User: The target is an oxidoreductase from Pseudomonadota.

Target sequence: MAELIRGTEVVADDWTWVRLPETNEPVRKSAGKVVLFKLTGEKAASEDVIAACDVPTGKVLLPLSVWLRHRDELAGRADDGEIGVWLDSHEEPAELAESLGWNLNRLPLIGVNFPKFIDGRGYSIAFILRTRYGYRNELRALGDVLRDQMFFFHRCGFDAYLLRADQKADRCIGALKDFTTPYQTSTDGQPPVFRRRSALGDRT

Starting binder: HLSYEELLREMERLMEILEENFPDSKLGKFLLSVLQYFYEEVEEVDPEDFSEDFEFPSPFPYEVIMEFLEMVQQFIRNNQ

Predicted complex (target, then binder):
């Protein structure tokens, strides 16, 4: 069973992570670059699959596409704090922000999927969510989430981690606290600069 | 701030060090893979659009790249 770390503690996960069936079609050609096979095989689901998605009751973490398609219907549940949204590595954080009137803090939870642990796109998505869009609530790393990434997840703005099933939470928490990694020079436990709004604001 | 050419050259230098000196390190392989990804994305930026105050083109803000480079440099120093 995959464990959820919030901050530096294992917690129960009240959220249902909703995912759409994958297709075998290649990654979007709209990027204009041949990066698709190198880093990910993930694709957008078809409009029919998105439209037909049966959203479970309770607290749900929805794909961006499902949120965008069904948000009018889901508005009441969103107001009640039952809706989170996750971004796949190829998806744009600006699209989510626009859908929420540029106030991401209306969502109690945003997730970012790492289809493979070597995929670098999710780090930039997290950084943008925190710094450009001022997201202050739970930001959860999803998918291929391993001990080796924990430090950099934290530095980029993640504060929750849904571990891959074969990972041990105590070792991942140890990695978050272990400041002998290449980037950390002390064990003071201070949060990264971009999690402190005033520090980020001083850099403009 | 590094110029466009200095940034690419520094990334190339670090990738070469990681490949040559840390080929069997799991953390070294992770750093190399992500660094190669960032390198390819920076390489696609038109040099004329790269400036002293290079700002966020989503998804690769300059600050994220610089944070990552610092992590790679620290890894190399700590494992020499």
């Amino acid at each position: 069973m995959a464990e959820l770390i919030r901050g530096t503690e294992v917690v129960a996960d009240d959220w249902t992570w909703v995912r759409l069936p994958e297709t075998n079609e290649p990654v979007r050609k709209s990027a204009g670059k041949v990066v698709l096979f190198k880093l990910t095989g993930e694709k957008a689901a078809s409009e029919d699959v998105i439209a037909a998605c049966d959203v479970p009751t309770g607290k749900v973490l929805l794909p961006l596409s499902v949120w965008l398609r069904h948000r009018d219907e889901l508005a009441g549940r969103a107001d009640d704090g039952e809706i989170g949204v996750w971004l796949d590595s190829h998806e744009e954080p600006a699209e989510l922000a626009e859908s929420l009137g540029w106030n991401l803090n209306r969502l109690p939870l945003i997730g970012v999927n790492f289809p493979k642990f070597i995929d670098g796109r999710g780090y930039s998505i997290a950084f943008i969510l925190r710094t450009r869009y001022g997201y202050r609530n739970e930001l959860r790393a999803l998918g291929d989430v391993l001990r080796d990434q924990m430090f950099f997840f934290h530095r980029c703005g993640f504060d929750a981690y849904l571990l891959r099933a074969d990972q041990k939470a105590d070792r991942c928490i140890g990695a978050l606290k272990d400041f002998t990694t290449p980037y950390q020079t002390s064990t003071d436990g201070q949060p990264p600069v971009f999690r402190r709004r005033s520090a980020l604001g001083d850099r403009t | 701030h590094l110029s466009y050419e200095e940034l690419l050259r520094e990334m190339e230098r670090l990738m070469e060090i990681l490949e040559e000196n840390f080929p069997d390190s799991k953390l070294g392989k992770f750093l190399l893979s992500v660094l190669q990804y960032f390198y390819e994305e920076v390489e696609e930026v038109d040099p004329e659009d790269f400036s002293e105050d290079f700002e966020f083109p989503s998804p690769f803000p300059y600050e994220v790249i610089m944070e990552f480079l610092e992590m790679v440099q620290q890894f190399i120093r700590n494992n020499q």

Reply: All structures and outcomes here are computed predictions, not measurements.

User: Binder Pro61, in a loop, packs on target Phe127 and Ile128. In helix 3, Glu67 pairs with target Arg155 and Gln74 has no steady partner. Verdict on Pro61→Phe, Glu67→Phe and Gln74→Tyr?

Reply: Detrimental, by prediction. The mutant has no reliable pose, so its contacts can't explain why. The starting design remains the parent.

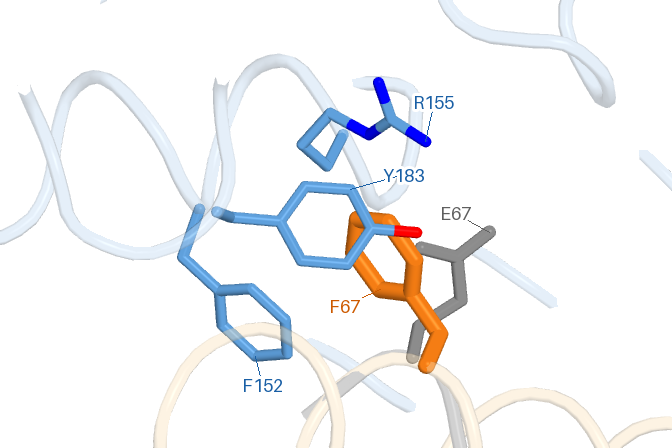
Glu67→Phe overlaid on the parent's pose near target Phe152 and Arg155, with the old side chain gray, the new orange and target residues blue. These views use one predicted model apiece and draw its polar contacts as dashes; some don't hold up in repeat predictions, and the text doesn't count them.

User: In helix 2, binder Ser33 rests on target Ile118 and Phe38 grazes Gly120 and Ser124. Helix 3's Met71 lies against target Phe151 and Phe152. Do Ser33→Thr, Phe38→Leu and Met71→Leu leave binding unchanged?

Reply: No, predicted binding goes down, and the placement is uncertain. Branched leucine may fit those rings less well than flexible methionine, but that edit isn't isolated.

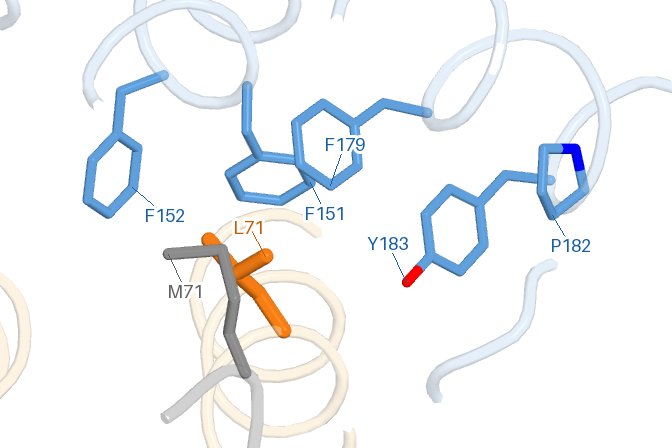
Met71→Leu beside target Phe151 and Phe152.

User: Binder Glu70 and Phe75 flank Met71 but lack steady target contacts. Can I order Glu70→Lys, Met71→Lys and Phe75→Leu without losing binding?

Reply: No, modelled binding drops, with no trustworthy pose. A charge at 71 plausibly suits its aromatic surroundings poorly.

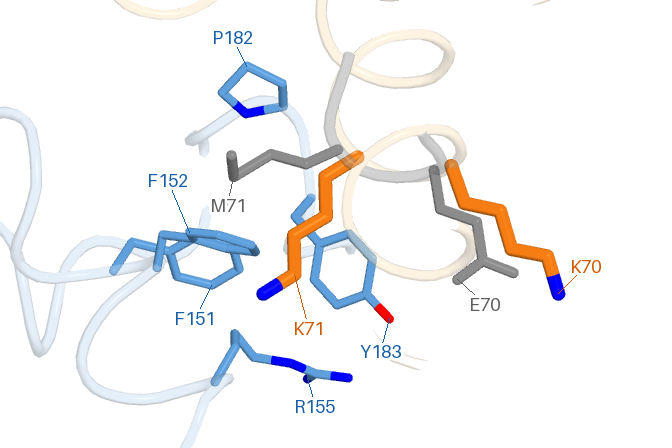
Met71→Lys and Glu70→Lys overlaid on the parent's pose near target Phe151, Phe152 and Arg155.

User: Binder Tyr37 touches target Leu39, Gly120 and Arg121, while Glu63 touches Phe127 and Glu67 pairs with Arg155. Tyr37→Phe, Glu63→Asp and Glu67→Asp: keep or toss?

Reply: Toss; predicted binding worsens. The shorter acids might not reach their partners, though without a dependable pose that is conjecture.

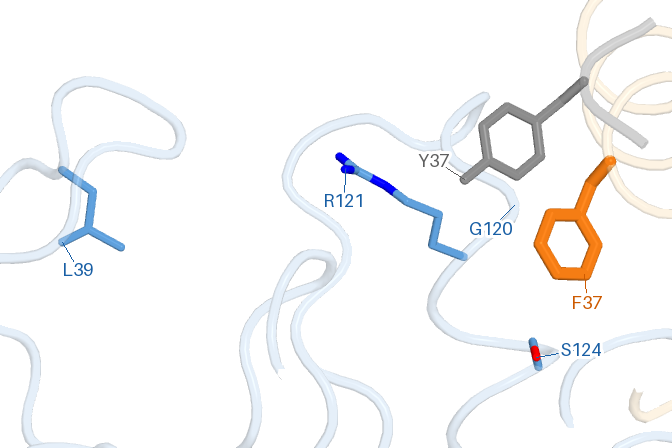
Tyr37→Phe beside target Leu39, Gly120 and Arg121.

User: Binder Lys26 forms a salt bridge with target Asp148, Glu40 brushes target Lys38, and Glu44 has no steady partner. How does Lys26→Trp with Glu40→Ser and Glu44→Ala compare with the parent?

Reply: It falls short in predicted affinity and isn't placed with confidence. Tryptophan cannot keep that salt bridge, which may contribute.

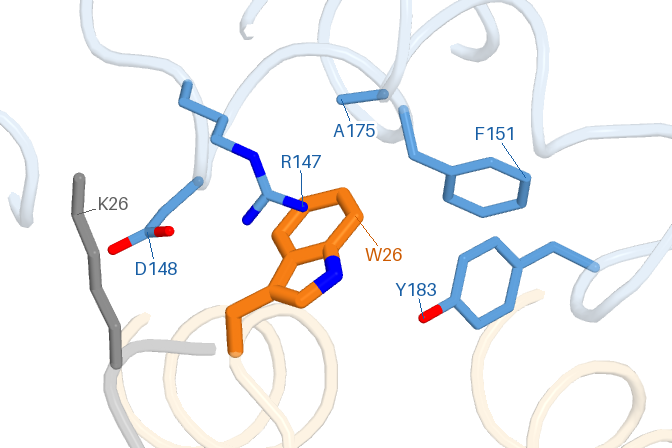
Lys26→Trp near target Asp148 and Phe151.

User: Binder Glu63 and Val64 both lean on target Phe127. Is the mutant with Glu63→Val and Val64→Tyr worse?

Reply: Yes, it is predicted to be worse. No convincing pose emerges, so crowding by tyrosine is only a possibility.

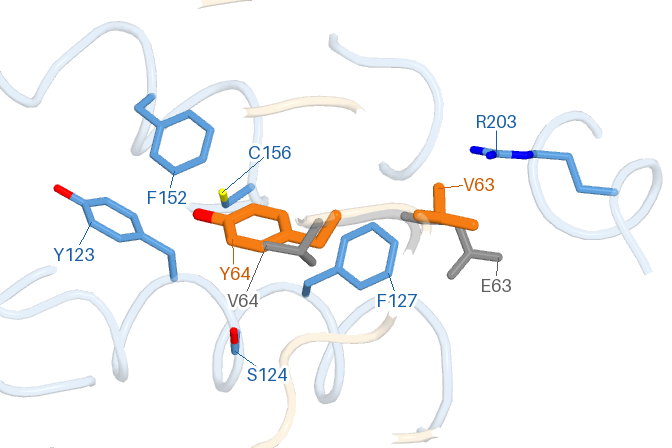
Val64→Tyr and Glu63→Val overlaid on the parent's pose near target Phe127 and Phe152.

User: Binder Val34 skims target Ile118, Gly120 and Tyr123, Pro59's backbone hydrogen-bonds to target Ser124, and Phe68 packs on target Phe152. Verdict on Val34→Ala, Pro59→Leu and Phe68→Ala?

Reply: Computed to be detrimental, with the pose unresolved. The alanines remove hydrophobic bulk, a possible cause. The parent is still the starting design.

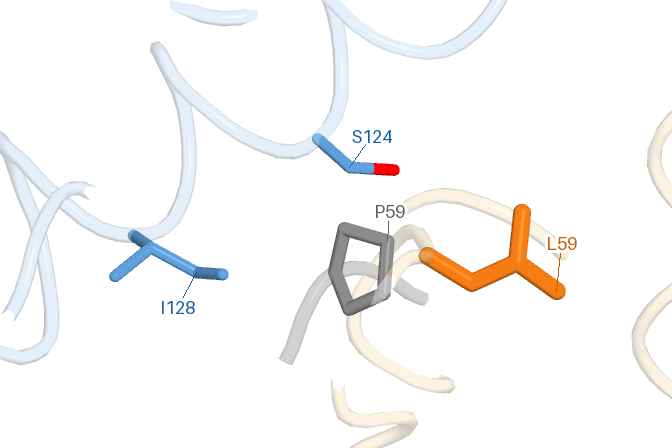
Pro59→Leu overlaid on the parent's pose near target Ser124 and Ile128.

User: In the binder's loop, Pro57 has no steady contact and Phe60 grazes target Arg121 and Ser124. Do Pro57→Lys and Phe60→Ala, plus Glu67→Phe at the Arg155 salt bridge, leave binding unchanged?

Reply: No, predicted binding rises sharply, and this becomes the parent. The pose shifts and Phe67 packs on target Arg155, a pairing that suits an aromatic ring. Lys57 finds no steady partner, and Ala60 only skims Ser124. Phe67 also appeared in the first mutant, so its companion edits evidently matter.

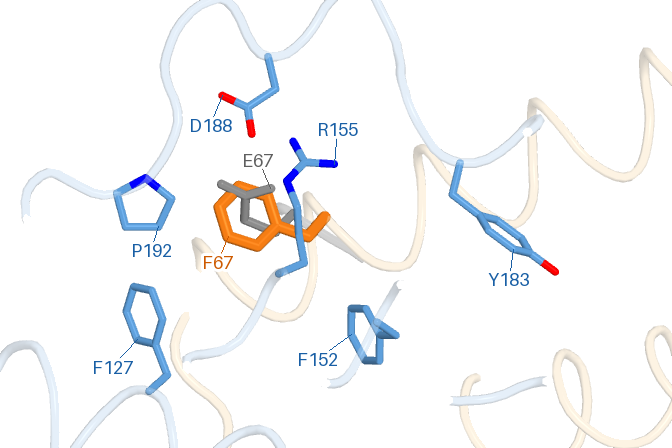
Glu67→Phe beside target Phe127, Phe152 and Arg155.

User: Binder Leu31 has no steady contact, Val34 now packs on target Ile118, and Tyr37 on Gly120 and Arg121. Can I safely order Leu31→Met, Val34→Met and Tyr37→Phe?

Reply: Yes, binding is expected to improve, and all three are carried forward. In a shifted pose, Met34 reaches target Ile118, Gly120 and Tyr123, suggesting that a longer chain fills this patch better. Phe37 keeps Gly120, while Met31 has no steady partner. Binder Phe30 gains target Asp148, and Phe38 gains Phe152. No edit can be credited alone.

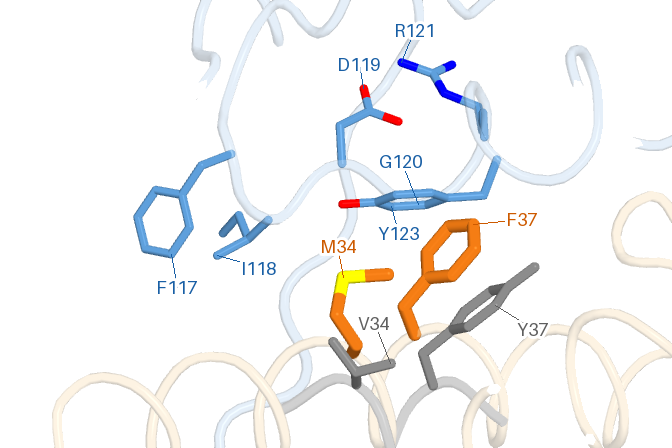
Val34→Met and Tyr37→Phe near target Ile118, Gly120 and Tyr123.

User: Binder Glu44 now pairs with target Lys38, Met71 sits on Phe151 and Phe152, and Arg77 brushes Gln190. Glu44→Gln, Met71→Thr and Arg77→Glu: keep or toss?

Reply: Toss; modelled binding worsens greatly. Gln44 and Glu77 hold no steady contact, and Thr71 keeps only Phe151, probably being too short. The binder shifts, gaining target Arg132 but losing packing at Asp148, Phe152 and Phe127.

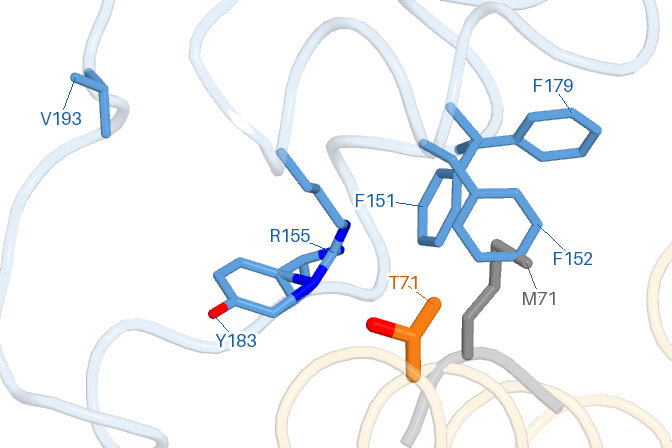
Met71→Thr beside target Phe151 and Phe152.

User: Binder Met71 covers those phenylalanines, while Gln74 has no steady partner. How does Met71→Asp with Gln74→Glu compare with the parent?

Reply: Its predicted affinity is lower. Asp71 trades both rings for a salt bridge with target Arg155, and Glu74 just reaches Thr185. The pose moves, and binder Glu63 pairs with target Arg132, but the new charge pairs apparently don't repay the lost packing.

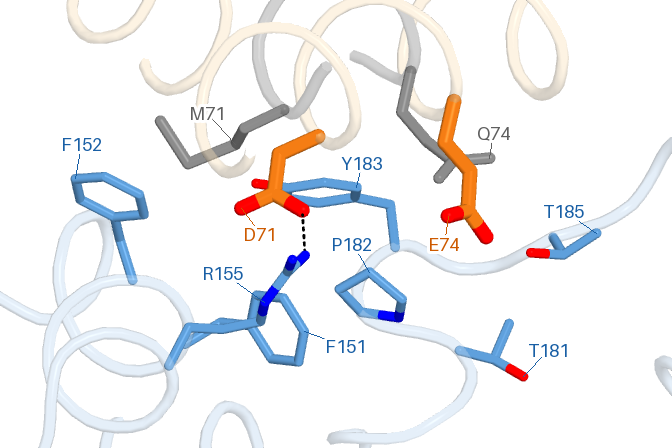
Met71→Asp and Gln74→Glu near target Phe152, Arg155 and Thr185.

User: Binder Phe67 packs on target Phe127 and Arg155, and Arg77 grazes Gln190. Is the mutant with Phe67→Trp and Arg77→Val worse?

Reply: No, it is predicted to be better and becomes the parent. Trp67 adds target Phe152 and Cys156, so its larger ring probably fills the site more fully. Val77 has no steady contact. As the pose adjusts, binder Lys57 gains target Ile125 and a salt bridge with Glu92, while binder Glu70 loses its bridge to Arg155. The gain belongs to the two edits together.

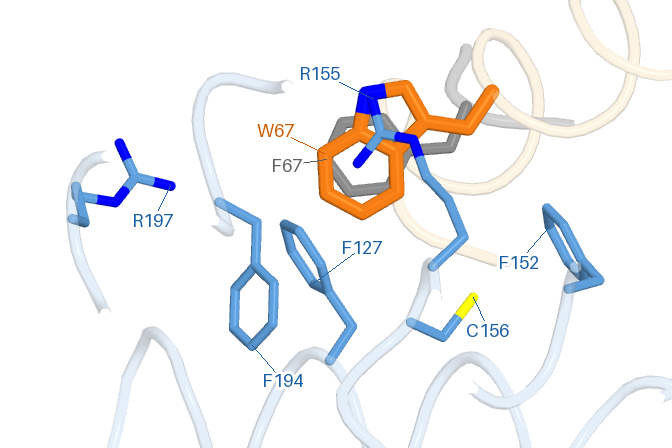
Phe67→Trp among target Phe127, Phe152, Arg155 and Cys156.

User: Binder Trp67 fills that site, Met71 touches target Phe151 and Phe152, and Asn78 rests on Tyr183. Verdict on Trp67→Phe, Met71→Asp and Asn78→Lys?

Reply: Strongly detrimental in the prediction. The pose shifts, Phe67 lets go of target Phe152 and Cys156, and Lys78 leaves Tyr183. Asp71 keeps Phe151 and pairs with Arg155 but loses Phe152. Thinner packing around Phe152 is a plausible cause.

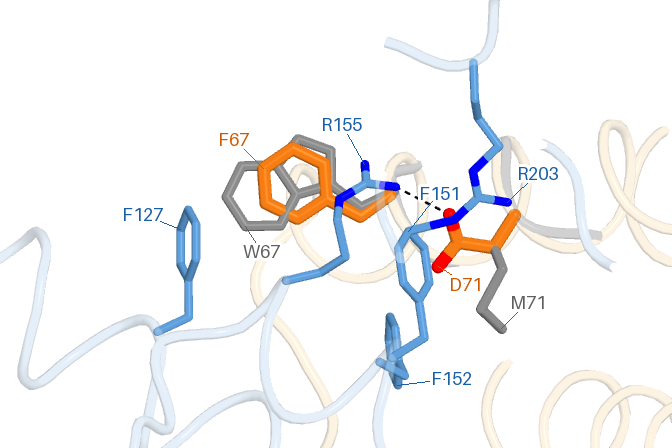
Trp67→Phe and Met71→Asp near target Phe151, Phe152 and Arg155, with the parent overlaid on the new pose.

User: Binder Gln36 brushes target Lys38, Ala60 skims Ser124, and Glu63 touches Phe127. Do Gln36→Asp, Ala60→Leu and Glu63→Phe leave binding unchanged?

Reply: No, computed binding falls steeply. Asp36 has no steady partner, Leu60 only grazes target Gly120 and Ser124, and Phe63 stays on Phe127. The added bulk may displace the binder, which shifts and loses its salt bridges to target Asp148 and Glu92.

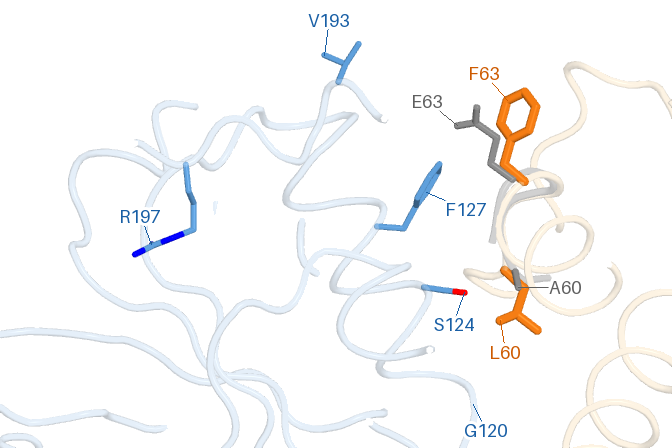
Glu63→Phe and Ala60→Leu near target Gly120, Ser124 and Phe127.

User: Binder Trp67 and Met71 share target Phe152. Can I order just Trp67→Phe and Met71→Asp without losing binding?

Reply: No, a large drop is predicted even with Asn78 retained. Both positions again lose Phe152, although Asp71 pairs with target Arg155. In the shifted pose, binder Lys57 also loses target Glu92 and Ile125. Charge pairing again seems a poor substitute for hydrophobic packing here.

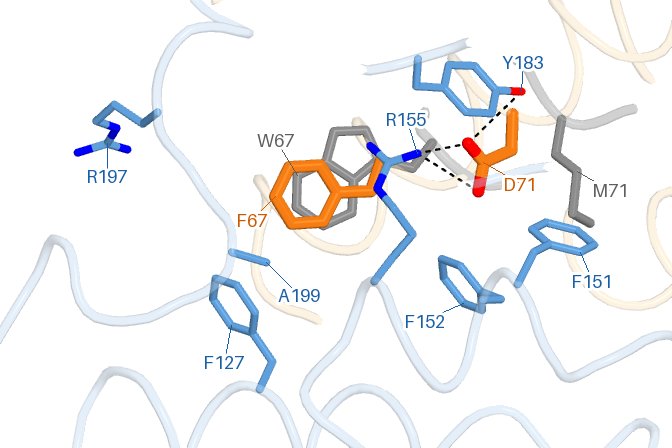
Trp67→Phe and Met71→Asp beside target Phe127, Phe151, Phe152 and Arg155.

User: Binder Phe37 packs on target Gly120 and Arg121, Glu40 grazes Lys38, and Gln74 now rests on Tyr183. Phe37→Tyr, Glu40→Asp and Gln74→Tyr: keep or toss?

Reply: Toss; predicted binding is far weaker. Tyr37 keeps only Gly120, and neither Asp40 nor Tyr74 holds a steady contact. The binder moves, with Lys57 losing target Glu92 and Ile125, and Leu27 losing Phe179. The contacts don't single out one edit as the cause.

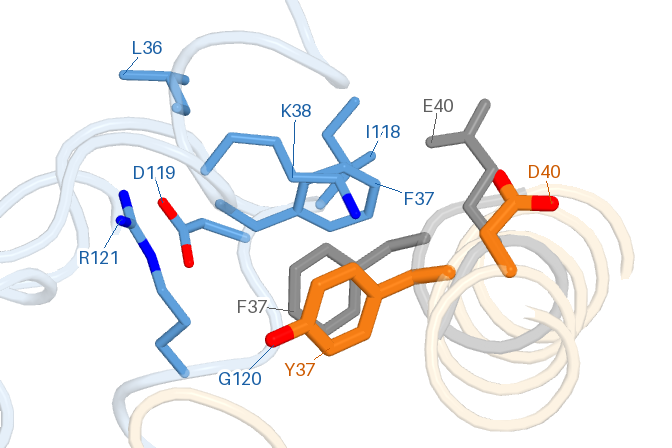
Phe37→Tyr and Glu40→Asp near target Lys38, Gly120 and Arg121.

User: Which design is best overall?

Reply: The one carrying Leu31→Met, Val34→Met, Tyr37→Phe, Pro57→Lys, Phe60→Ala, Glu67→Trp and Arg77→Val. It is predicted to bind far better than the start, with a confidently modelled interface.

Final sequence: HLSYEELLREMERLMEILEENFPDSKLGKFMLSMLQFFYEEVEEVDPEDFSEDFEFKSPAPYEVIMWFLEMVQQFIVNNQ

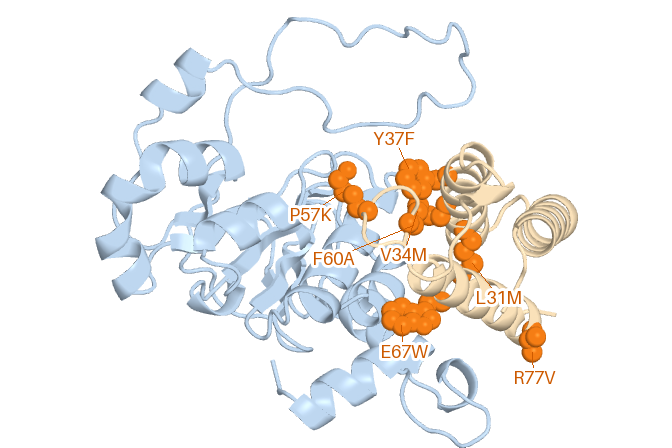
The final complex, with the target pale blue, the binder pale orange and side chains that differ from the start as orange spheres.

User: What does this target want from a binder?

Reply: The predictions favor hydrophobic packing across target Phe127, Phe151 and Phe152, though edits came in groups, so individual preferences are inferred. On binder helix 3, that means a large aromatic at 67, also reaching target Arg155 and Cys156, and methionine at 71, supported by Val64 and Phe68. On helix 2, they favor Phe30, Met34 and Phe37 against the target stretch from Phe117 to Tyr123.

Polar residues complete the predicted interface: binder Lys26 and Lys57 pair with target Asp148 and Glu92, while Gln74 and Asn78 rest on target Tyr183. The predictions argue against short or charged side chains at binder 71, even for a salt bridge, and more tentatively against added bulk at 60, 63 and 74.